# Stepwise mutation of a minibinder against the chemotaxis protein CheW

The target was the chemotaxis protein CheW from Desulfobacterales.

Target sequence: MSEIDTVQNKQFFVFRVDSQRFAIKLESVEKVIRAIELINVPESLSFLMGLINMEGRIIPAFDIRKRFNLPSKELDIQDRILISSSSRGTIAVIVDEVEGIVAFSSHKMYSASEIFPNMDQYIEGVWKDGENTAIVYNVDKLFPDFNSKDLDVVLTESKI

Starting binder sequence: MKLKLKNGISLEIRKNKKSGKYQIYLKDKDGLLLPFPFPSKSFKEAFKAFIKAYKFFLKKFLP

Structure prediction before any mutation:
């Protein structure tokens, strides 16, 4: 029985948006839920797709399409919502479909900073194992901050 | 433009016609695109990054 094996495997959650593949660290994923109705946000917060009320927790929902200049798409019942931890709080990411979890040895991960200047602020790195590859994104850095001031704007404008 | 790497993986640079920005992708063996998050309006800068990435991956993506 292995007591500790912290060096060999990392796990990533893999999903798709507009037929493109994305991956984030599995440890960042709290859960995956089916698409639910979003709370509308005012135009001043148009960087969000909306807000989610999850058991009393108000969670900002971000749209990768806006981040990567992909064609707009309205929330569809077939979509999935990734509830993800970030250093700045819990966020939600709207995705088209979930592929699953990929595990691989950390020595097959290549640092992005050696390839592109300042890339390490947006991605963890590039993984390759034989014919398989993934770009692992840093969920902490992909999206704008959402804070208590932003929430006050939503509550004020949406109630009026 | 597409440059092949090993094991059916390739590196591509494409222009998004709506934004006018150049985007770099990995493409897996099945043709699925994996976007890097650094679009650029400058083809010259995007192409430099594209070639640098190609050289890096060619060296690092061993069999």
């Amino acid at each position: 029985m292995s007591e500790i094996d912290t060096v060999q495997n990392k796990q990533f959650f893999v999903f798709r948006v507009d037929s493109q593949r994305f991956a984030i660290k599995l440890e960042s994923v709290e859960k995956v839920i089916r698409a639910i109705e979003l709370i509308n946000v005012p135009e001043s917060l148009s960087f969000l797709m909306g807000l989610i009320n999850m058991e009393g927790r108000i969670i900002p929902a971000f749209d990768i399409r806006k981040r990567f200049n992909l064609p707009s798409k309205e929330l569809d019942i077939q979509d999935r919502i990734l509830i993800s931890s970030s250093s700045r709080g819990t966020i939600a990411v709207i995705v088209d479909e979930v592929e699953g979890i990929v595990a691989f040895s950390s020595h097959k991960m290549y640092s992005a900073s050696e390839i592109f200047p300042n890339m390490d602020q947006y991605i963890e790195g590039v993984w390759k194992d034989g014919e398989n590859t993934a770009i692992v994104y840093n969920v902490d850095k992909l999206f704008p901050d959402f804070n208590s001031k932003d929430l006050d704007v939503v509550l004020t404008e949406s109630k009026i | 433009m597409k440059l092949k790497l090993k094991n059916g993986i390739s590196l591509e640079i494409r222009k998004n016609k709506k934004s006018g920005k150049y985007q770099i992708y990995l493409k897996d063996k099945d043709g699925l695109l994996l976007p890097f998050p650094f679009p650029s309006k400058s083809f010259k800068e995007a192409f430099k990054a594209f070639i640098k990435a190609y050289k890096f991956f060619l060296k690092k993506f061993l069999p």

Every complex described here was a computer model, and the effect of each mutation on binding was predicted by scoring that model, not measured.

## Pro35Ala and Ala49Gln

The starting design served as the first reference. Its Pro35, in strand 4, lay against Gln20, Phe22 and Phe68 of the target, and its backbone hydrogen-bonded to target Tyr137. Ala49, in the helix, rested on target Phe116. The first mutant replaced Pro35 with alanine and Ala49 with glutamine.

This mutant ranked far worse, and the starting design remained the reference. Its model gave no dependable placement of the binder, so no new contacts can be described. Alanine offers less nonpolar surface than proline, and glutamine brings polarity towards Phe116. Either change might have contributed, and the pair cannot be separated.

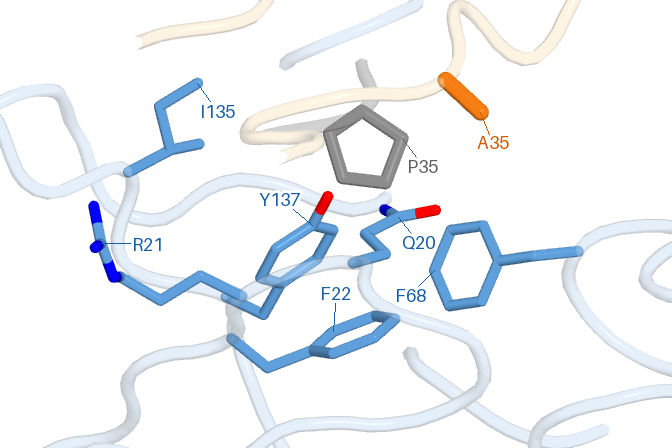
Close-up of Pro35Ala, with the old side chain in gray, the new one in orange, and target residues Gln20, Arg21, Phe22, Phe68, Ile135 and Tyr137 in blue. Each close-up shows one of several predicted models, with close polar atoms joined by dashes; a bond that most other predictions lack is treated as absent in the text.

## Ile9Tyr, Lys18Glu and Leu32Ile

Ile9, in strand 2, contacted Lys128, Glu131 and Thr133 of the target. Lys18, in a loop, had no lasting target contact, and Leu32, in strand 4, lay along target Arg16 and Arg21. The next mutant carried Ile9Tyr, Lys18Glu and Leu32Ile.

It ranked better than the starting design and became the new reference. Tyr9 now hydrogen-bonded to Thr133 while still resting against it, though the contacts with Lys128 and Glu131 were gone. Glu18 remained without a steady partner, and Ile32 kept both arginines. Elsewhere, Asn7 lost Gly130 and Glu131, and Leu26 lost Ile135. The tyrosine hydroxyl probably suits the polar Thr133, but the gain belongs to the three mutations jointly.

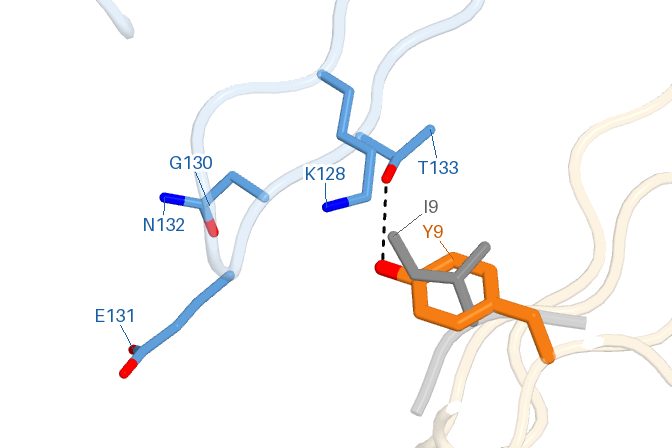
Close-up of Ile9Tyr with target residues Lys128, Gly130, Glu131, Asn132 and Thr133.

## Leu34Met

Leu34, in strand 4, sat against Thr133, Ala134 and Ile135 of the target. Here it alone was changed, to methionine.

Predicted affinity was essentially unchanged, and the reference was kept. Met34 held on to Ile135, gave up Thr133 and Ala134, and reached target Arg21 instead. Binder Phe36 also lost its contact with Val126. Leucine and methionine are both nonpolar and similar in size, which probably explains the near-equal ranking.

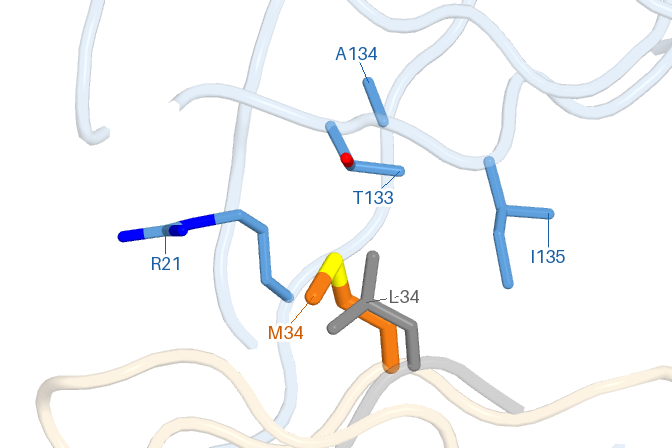
Close-up of Leu34Met with target residues Arg21, Thr133, Ala134 and Ile135.

## Ile32Glu, Pro35Phe and Ala49Met

This mutant altered three positions that faced the target: Ile32, which lay along Arg16 and Arg21; Pro35, with its contacts to Gln20, Phe22 and Phe68 and its backbone hydrogen bond to Tyr137; and Ala49, next to Phe116. They became glutamate, phenylalanine and methionine.

The mutant was predicted to bind far more weakly, and the reference stood. The binder could not be placed reliably, so the fate of each contact is unknown. Phenylalanine and methionine are both much larger than the residues they replaced, and a lack of room is a plausible cause. Glutamate has a charge that could complement the arginines, yet any such benefit did not rescue the mutant.

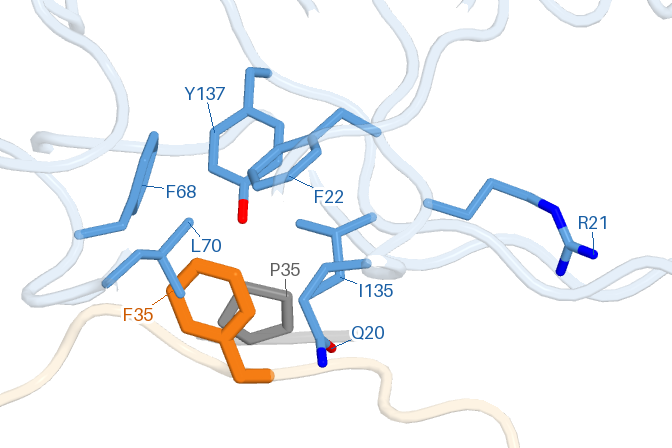
Close-up of Pro35Phe with target residues Gln20, Arg21, Phe22, Phe68, Leu70, Ile135 and Tyr137.

## Leu33Met, Phe38Ile and Phe57Gln

In the reference, Leu33 of strand 4 touched target Gln20 and paired backbone to backbone with Arg21. Phe38, in the loop that follows, contacted Arg67 and Tyr122, while Phe57, in the helix, covered Ile115 and Val126. The mutations were Leu33Met, Phe38Ile and Phe57Gln.

Far worse was the ranking, and the reference did not change. Again the model settled on no trustworthy arrangement. The most suspect change is Phe57Gln, which put a polar side chain where an aromatic one had faced two nonpolar target residues, although the other two mutations cannot be cleared.

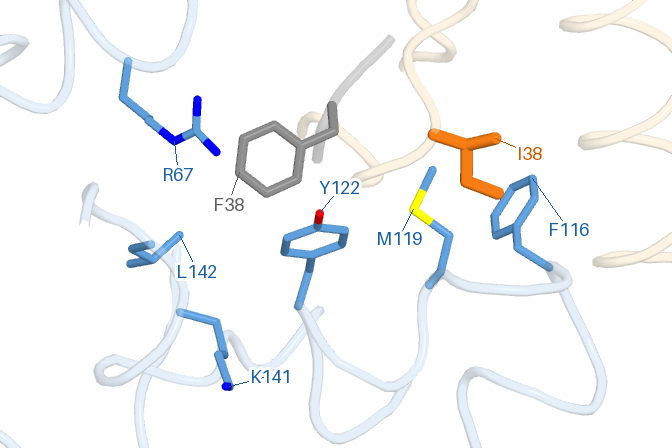
Close-up of Phe38Ile, with the mutant laid onto the earlier design's pose, and target residues Arg67, Phe116, Met119, Tyr122, Lys141 and Leu142.

## Pro35Leu, Ala49Glu and Phe56Leu

Pro35 and Ala49 still had the contacts described above. Phe56, in the helix, lay against Tyr110, Glu114 and Ile115 of the target. This mutant combined Pro35Leu, Ala49Glu and Phe56Leu.

Its predicted affinity was far lower, so the reference was retained. No reliable interface emerged from which to read new contacts. Glutamate would bring a negative charge close to the nonpolar ring of Phe116, a likely mismatch, but this mutant alone cannot show which of the three changes did the harm.

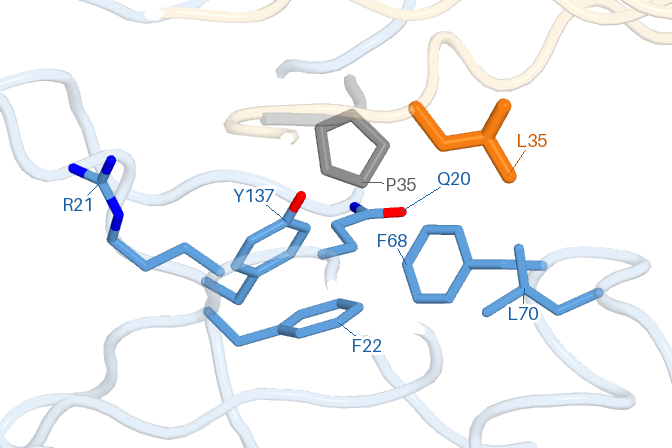
Close-up of Pro35Leu with target residues Gln20, Arg21, Phe22, Phe68, Leu70 and Tyr137.

## Pro37Phe

Pro37, in the loop after strand 4, was surrounded by target residues Phe68, Met119, Tyr122, Ile123 and Tyr137. It was the only residue changed, to phenylalanine.

The mutation was predicted to weaken binding by a large margin, and the reference was unchanged. The model no longer placed the binder with confidence. Phenylalanine is nonpolar, as this surface would seem to favor, so its greater size is the likelier problem.

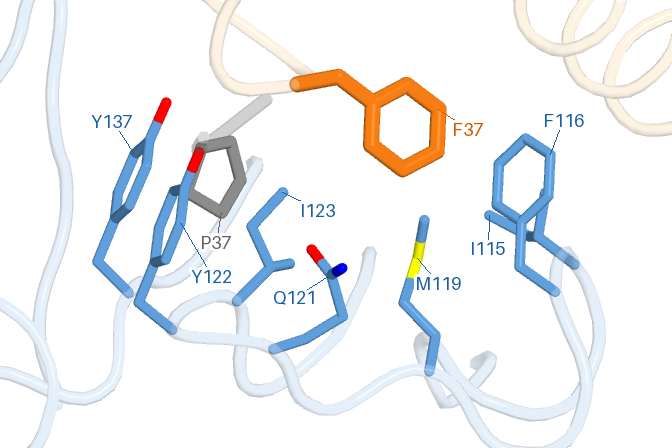
Close-up of Pro37Phe with target residues Ile115, Phe116, Met119, Gln121, Tyr122, Ile123 and Tyr137.

## Pro35Leu

Pro35 was next replaced by leucine with nothing else altered. The proline still touched Gln20, Phe22 and Phe68, with its backbone hydrogen-bonded to Tyr137.

By itself, the mutation ranked far worse, and the reference stayed in place. The modelled pose was again too uncertain to yield contacts. Leucine is also nonpolar, so lost hydrophobicity is a poor explanation; proline's compact, rigid shape may be what matters. This result also shows that Pro35Leu was harmful without Ala49Glu or Phe56Leu beside it.

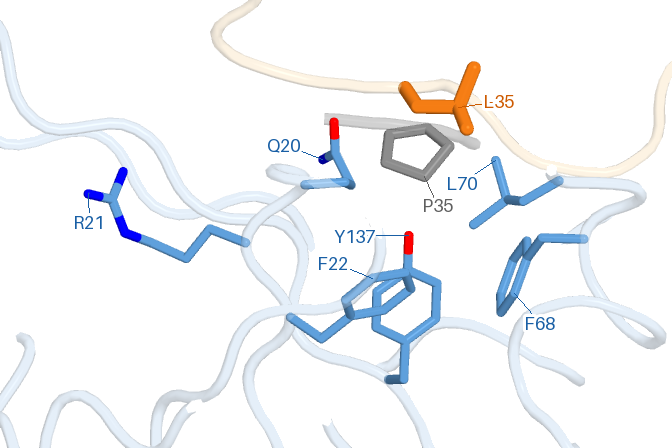
Close-up of Pro35Leu as a single mutation, with target residues Gln20, Arg21, Phe22, Phe68, Leu70 and Tyr137.

## Tyr25His, Leu34Met and Lys60Val

Tyr25, in strand 3, made only slight contact with target Gln20. Leu34 sat against Thr133, Ala134 and Ile135, and Lys60, near the end of the helix, touched Tyr110 and hydrogen-bonded to it through its backbone. The mutations were Tyr25His, Leu34Met and Lys60Val.

The mutant was predicted to strengthen binding and replaced the reference. His25 still only grazed Gln20, and Met34 contacted Arg21 and Ile135. Val60 kept Tyr110, added Lys128, and moved its backbone hydrogen bond to Lys128. Asn7 regained Glu131, Ser19 hydrogen-bonded to Asn69, and Tyr9 now bonded to the backbone of Thr133 instead of its side chain; Ile24 lost Phe116 and Phe36 lost Val126. Leu34Met had been neutral alone, so the gain probably needed at least one of the others. Removing a positive charge near Lys128 is one possible reason.

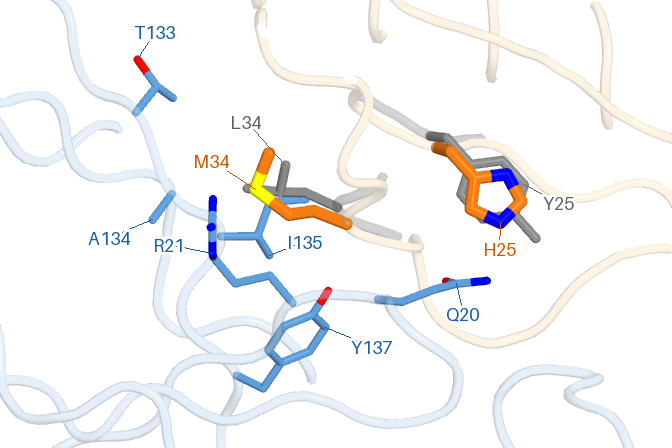
Close-up of Leu34Met and Tyr25His with target residues Gln20, Arg21, Thr133, Ala134, Ile135 and Tyr137.

## Pro39Ala

Pro39, in the loop between strand 4 and the helix, rested on target Asn69. This mutant exchanged it for alanine.

Predicted affinity was higher, and the mutant became the reference. Yet Ala39 made only a light contact with Asn69, Ser19 lost its hydrogen bond to the same residue, and Phe38 lost Tyr122. The contacts therefore do not explain the improvement.

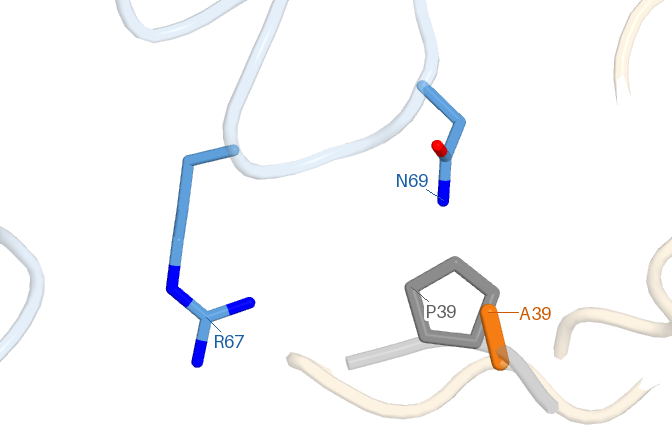
Close-up of Pro39Ala with target residues Arg67 and Asn69.

## Ile32His, Phe57Asn and Phe61Met

Ile32 lay along Arg16 and Arg21 of the target, Phe57 covered Val126, and Phe61, in the last turn of the helix, lightly met Lys128 and Thr133. They were mutated to histidine, asparagine and methionine.

This combination ranked far worse and was not carried forward. His32 hydrogen-bonded to both arginines and stayed against Arg21, and Met61 settled on Thr133, but Asn57 had only a trace of contact with Val126. A small polar residue is a poor match for valine, which may have outweighed the new hydrogen bonds.

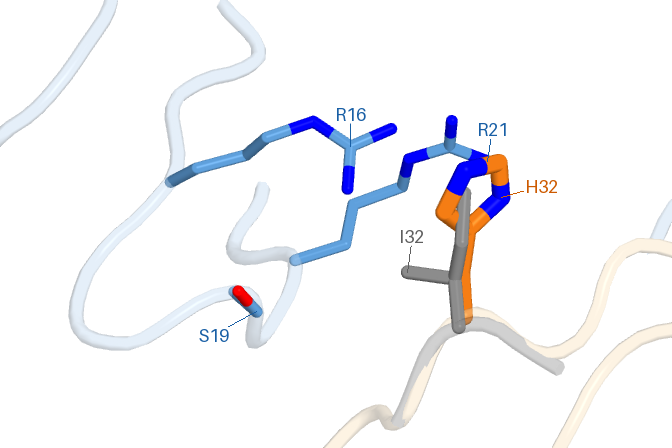
Close-up of Ile32His with target residues Arg16, Ser19 and Arg21.

## Pro63Asn

Pro63, the binder's last residue, had no steady contact with the target. It was changed to asparagine.

The mutant came out level with the reference, which was kept. Asn63 brushed Tyr110 and Lys128, while Val60 lost Val126 and the backbone of Leu62 lost its hydrogen bond to Lys128. Small gains and losses may simply have offset one another at this chain end.

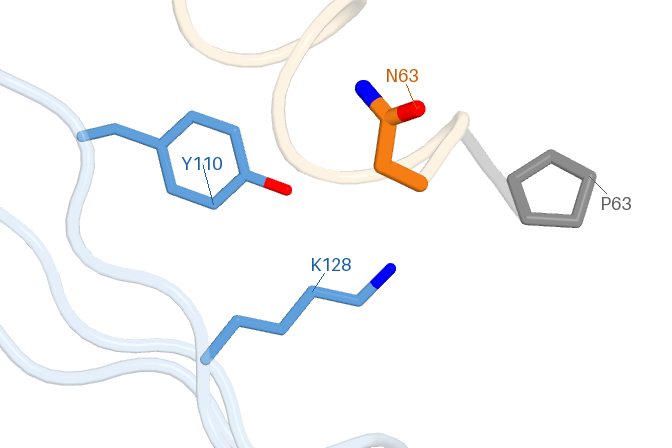
Close-up of Pro63Asn with target residues Tyr110 and Lys128.

## Leu33Ala, Pro35Gly and Ala39Gln

Leu33 touched Gln20 and paired with the backbone of Arg21. Pro35 retained Gln20, Phe22, Phe68 and the backbone hydrogen bond to Tyr137, and Ala39 lightly met Asn69. The mutant carried Leu33Ala, Pro35Gly and Ala39Gln.

It was predicted to bind far more weakly, leaving the reference as it was. Ala33 preserved the backbone pairing but not the contact with Gln20. Gly35 kept its bond to Tyr137 and gained one with the backbone of Arg21, but no longer covered Gln20, Phe22 or Phe68. Gln39 only skimmed Phe68 and Asn69. Phe57 gained Ile115, while Asn16 and Gln23 lost hydrogen bonds to the backbones of Asn69 and Phe68, and Met34 lost Arg21. Glycine has no side chain to shield the two phenylalanines, a likely part of the loss.

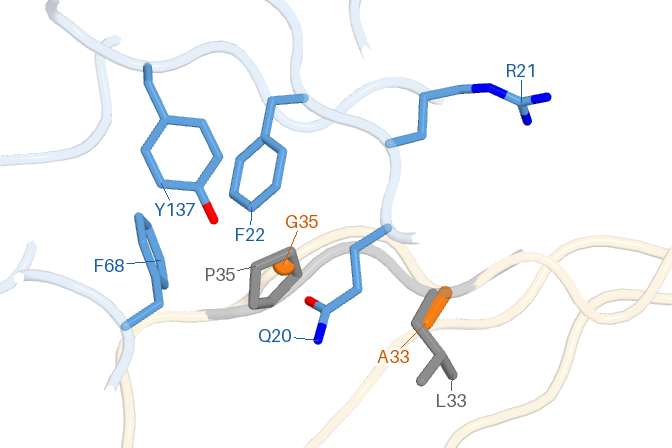
Close-up of Pro35Gly and Leu33Ala with target residues Gln20, Arg21, Phe22, Phe68 and Tyr137.

## Ser19Arg, Lys29Pro and Phe57Gln

Ser19, in a loop, had no steady partner; Lys29, in another loop, lightly touched target Asn132; and Phe57 covered Val126. The three became arginine, proline and glutamine.

The result ranked far worse, and the reference held. No dependable pose was obtained. Polar glutamine facing Val126 is again a plausible weakness, but the other two mutations may have contributed.

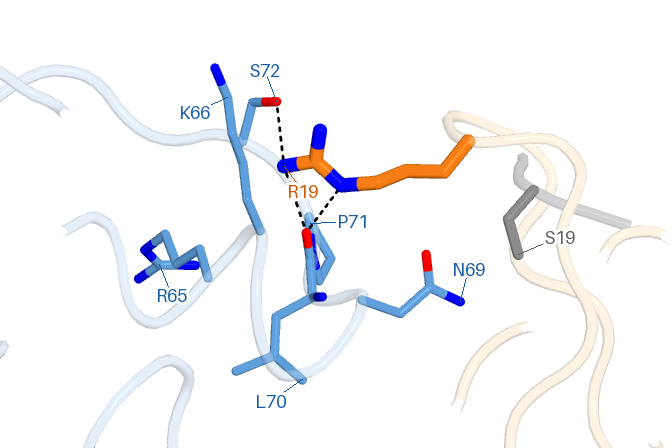
Close-up of Ser19Arg with target residues Arg65, Lys66, Asn69, Leu70, Pro71 and Ser72.

## Leu33Gly and Phe38Pro

Leu33 still had its contact with Gln20 and its backbone pairing with Arg21, whereas Phe38 only grazed target Met119. The mutations were Leu33Gly and Phe38Pro.

Together they ranked better, giving a new reference. Gly33 kept the backbone pairing without the contact to Gln20, and Pro38 met Met119 as lightly as before. Asn16 gained a hydrogen bond and closer contact with Asn69, and Glu18 hydrogen-bonded to the backbone of Ser72; Gln23 lost the backbone of Phe68, and Val60 lost Lys128. The nonpolar leucine side chain may have gained little from polar Gln20, making it dispensable.

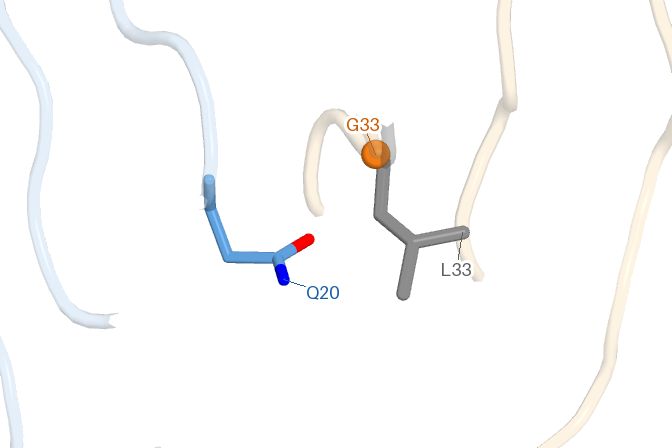
Close-up of Leu33Gly with target residue Gln20.

## Arg14Lys and Leu26Gln

Arg14, in strand 2, just reached target Gln20, and Leu26, in strand 3, lay against Ile135. They were changed to lysine and glutamine.

Predicted affinity was far lower, and the reference remained. Lys14 lost its slight contact, while Gln26 still touched Ile135. Phe57 gained Ile135, but Tyr9 lost its contact with Thr133 and Asn16 its hydrogen bond to Asn69. Polar glutamine suits Ile135 less well than leucine, a probable but unisolated cause.

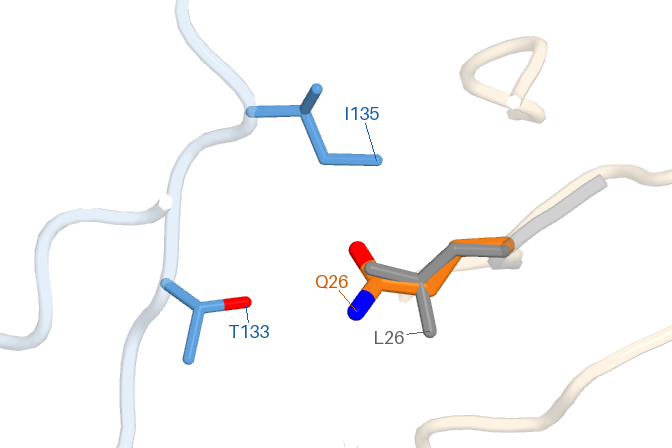
Close-up of Leu26Gln with target residues Thr133 and Ile135.

## Tyr22Arg, Phe57Leu and Phe61Ile

Tyr22, in strand 3, lightly touched Asn69; Phe57 covered Val126; and Phe61 rested on Thr133. This mutant introduced arginine, leucine and isoleucine at these positions.

It ranked worse, and the reference was kept. Arg22 made the same light contact and Ile61 held Thr133, but Leu57 only skimmed Val126. Lys21 also lost Asn69, and Val60 lost Val126. Leucine is nonpolar but smaller than phenylalanine, so reduced coverage of Val126 may account for some of the deficit.

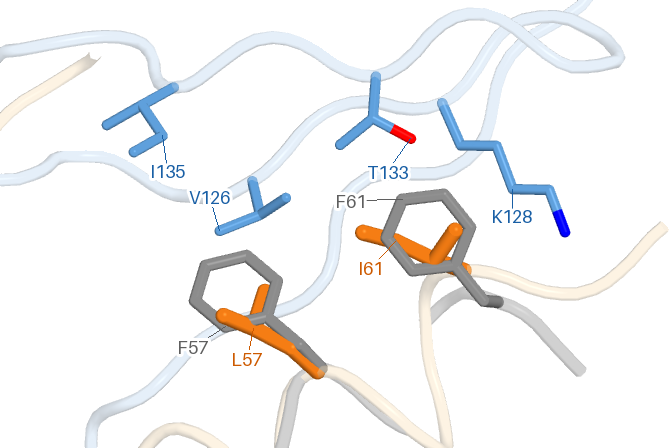
Close-up of Phe61Ile and Phe57Leu with target residues Val126, Lys128, Thr133 and Ile135.

## Gln23Met

Gln23, in strand 3, had slight contacts with Phe68 and Asn69 of the target. Methionine replaced it as the only mutation.

The mutant ranked better and became the reference. Met23 lay firmly against both residues. Asn16 exchanged its hydrogen bond with the Asn69 side chain for one to the backbone of Leu70, Pro38 gained Tyr122, and Lys21 lost Asn69. A nonpolar side chain probably suits Phe68 better than glutamine did.

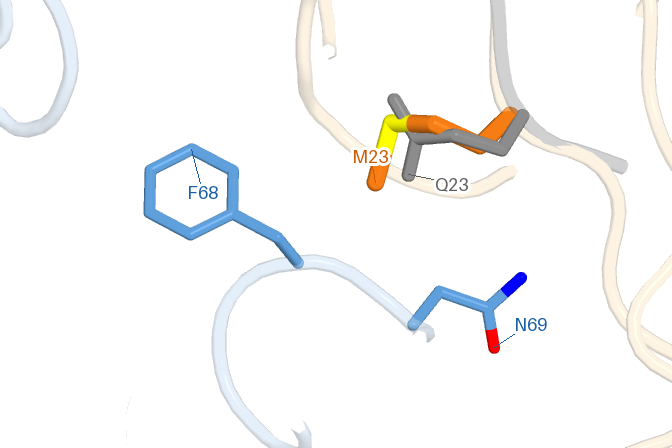
Close-up of Gln23Met with target residues Phe68 and Asn69.

## The best design

The Gln23Met mutant was the best design overall and ranked far better than the starting design.

Final binder sequence: MKLKLKNGYSLEIRKNKESGKYMIHLKDKDGIGMPFPPASKSFKEAFKAFIKAYKFFLKVFLP

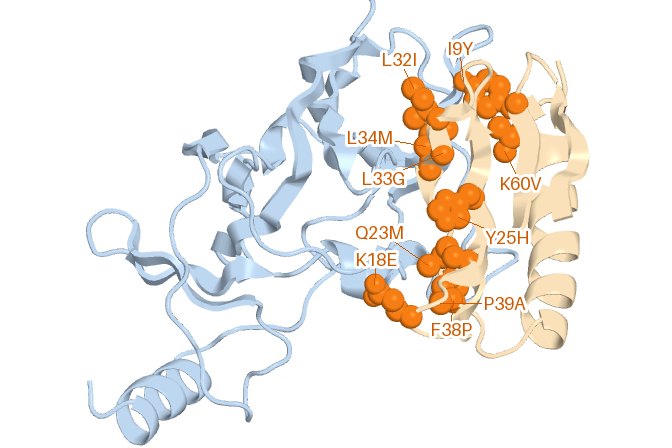
The whole final complex, with the target in pale blue, the binder in pale orange, and the side chains that differ from the start as orange spheres.

## What this target favors in a binder

The predictions put the greatest demand on strand 4 and the loop after it. Pro35 covers target Phe22 and Phe68, and every replacement tried there ranked far worse, though only leucine was tested alone. Pro37 did not tolerate phenylalanine. Compact prolines are therefore favored at both positions. Position 33 seems to need its backbone pairing with Arg21 more than a large side chain, and position 34 accepts leucine or methionine.

In the helix, a large aromatic residue is favored at position 57, facing Val126: glutamine, asparagine and leucine all appeared in weaker mutants, though never alone. Ala49 is best left small, with the same reservation. Valine at position 60 accompanied a gain.

Around the edges, nonpolar Met23 suits Phe68, while Tyr9 can combine contact and hydrogen bonding at Thr133. Leucine at position 26 appears preferable to glutamine beside Ile135. Asp28 forms a salt bridge with target Arg21 in the final model; it was never varied, so keeping it is only a sensible precaution. Overall, the predictions favor avoiding bulk at the two prolines and polar side chains against the target's nonpolar patches.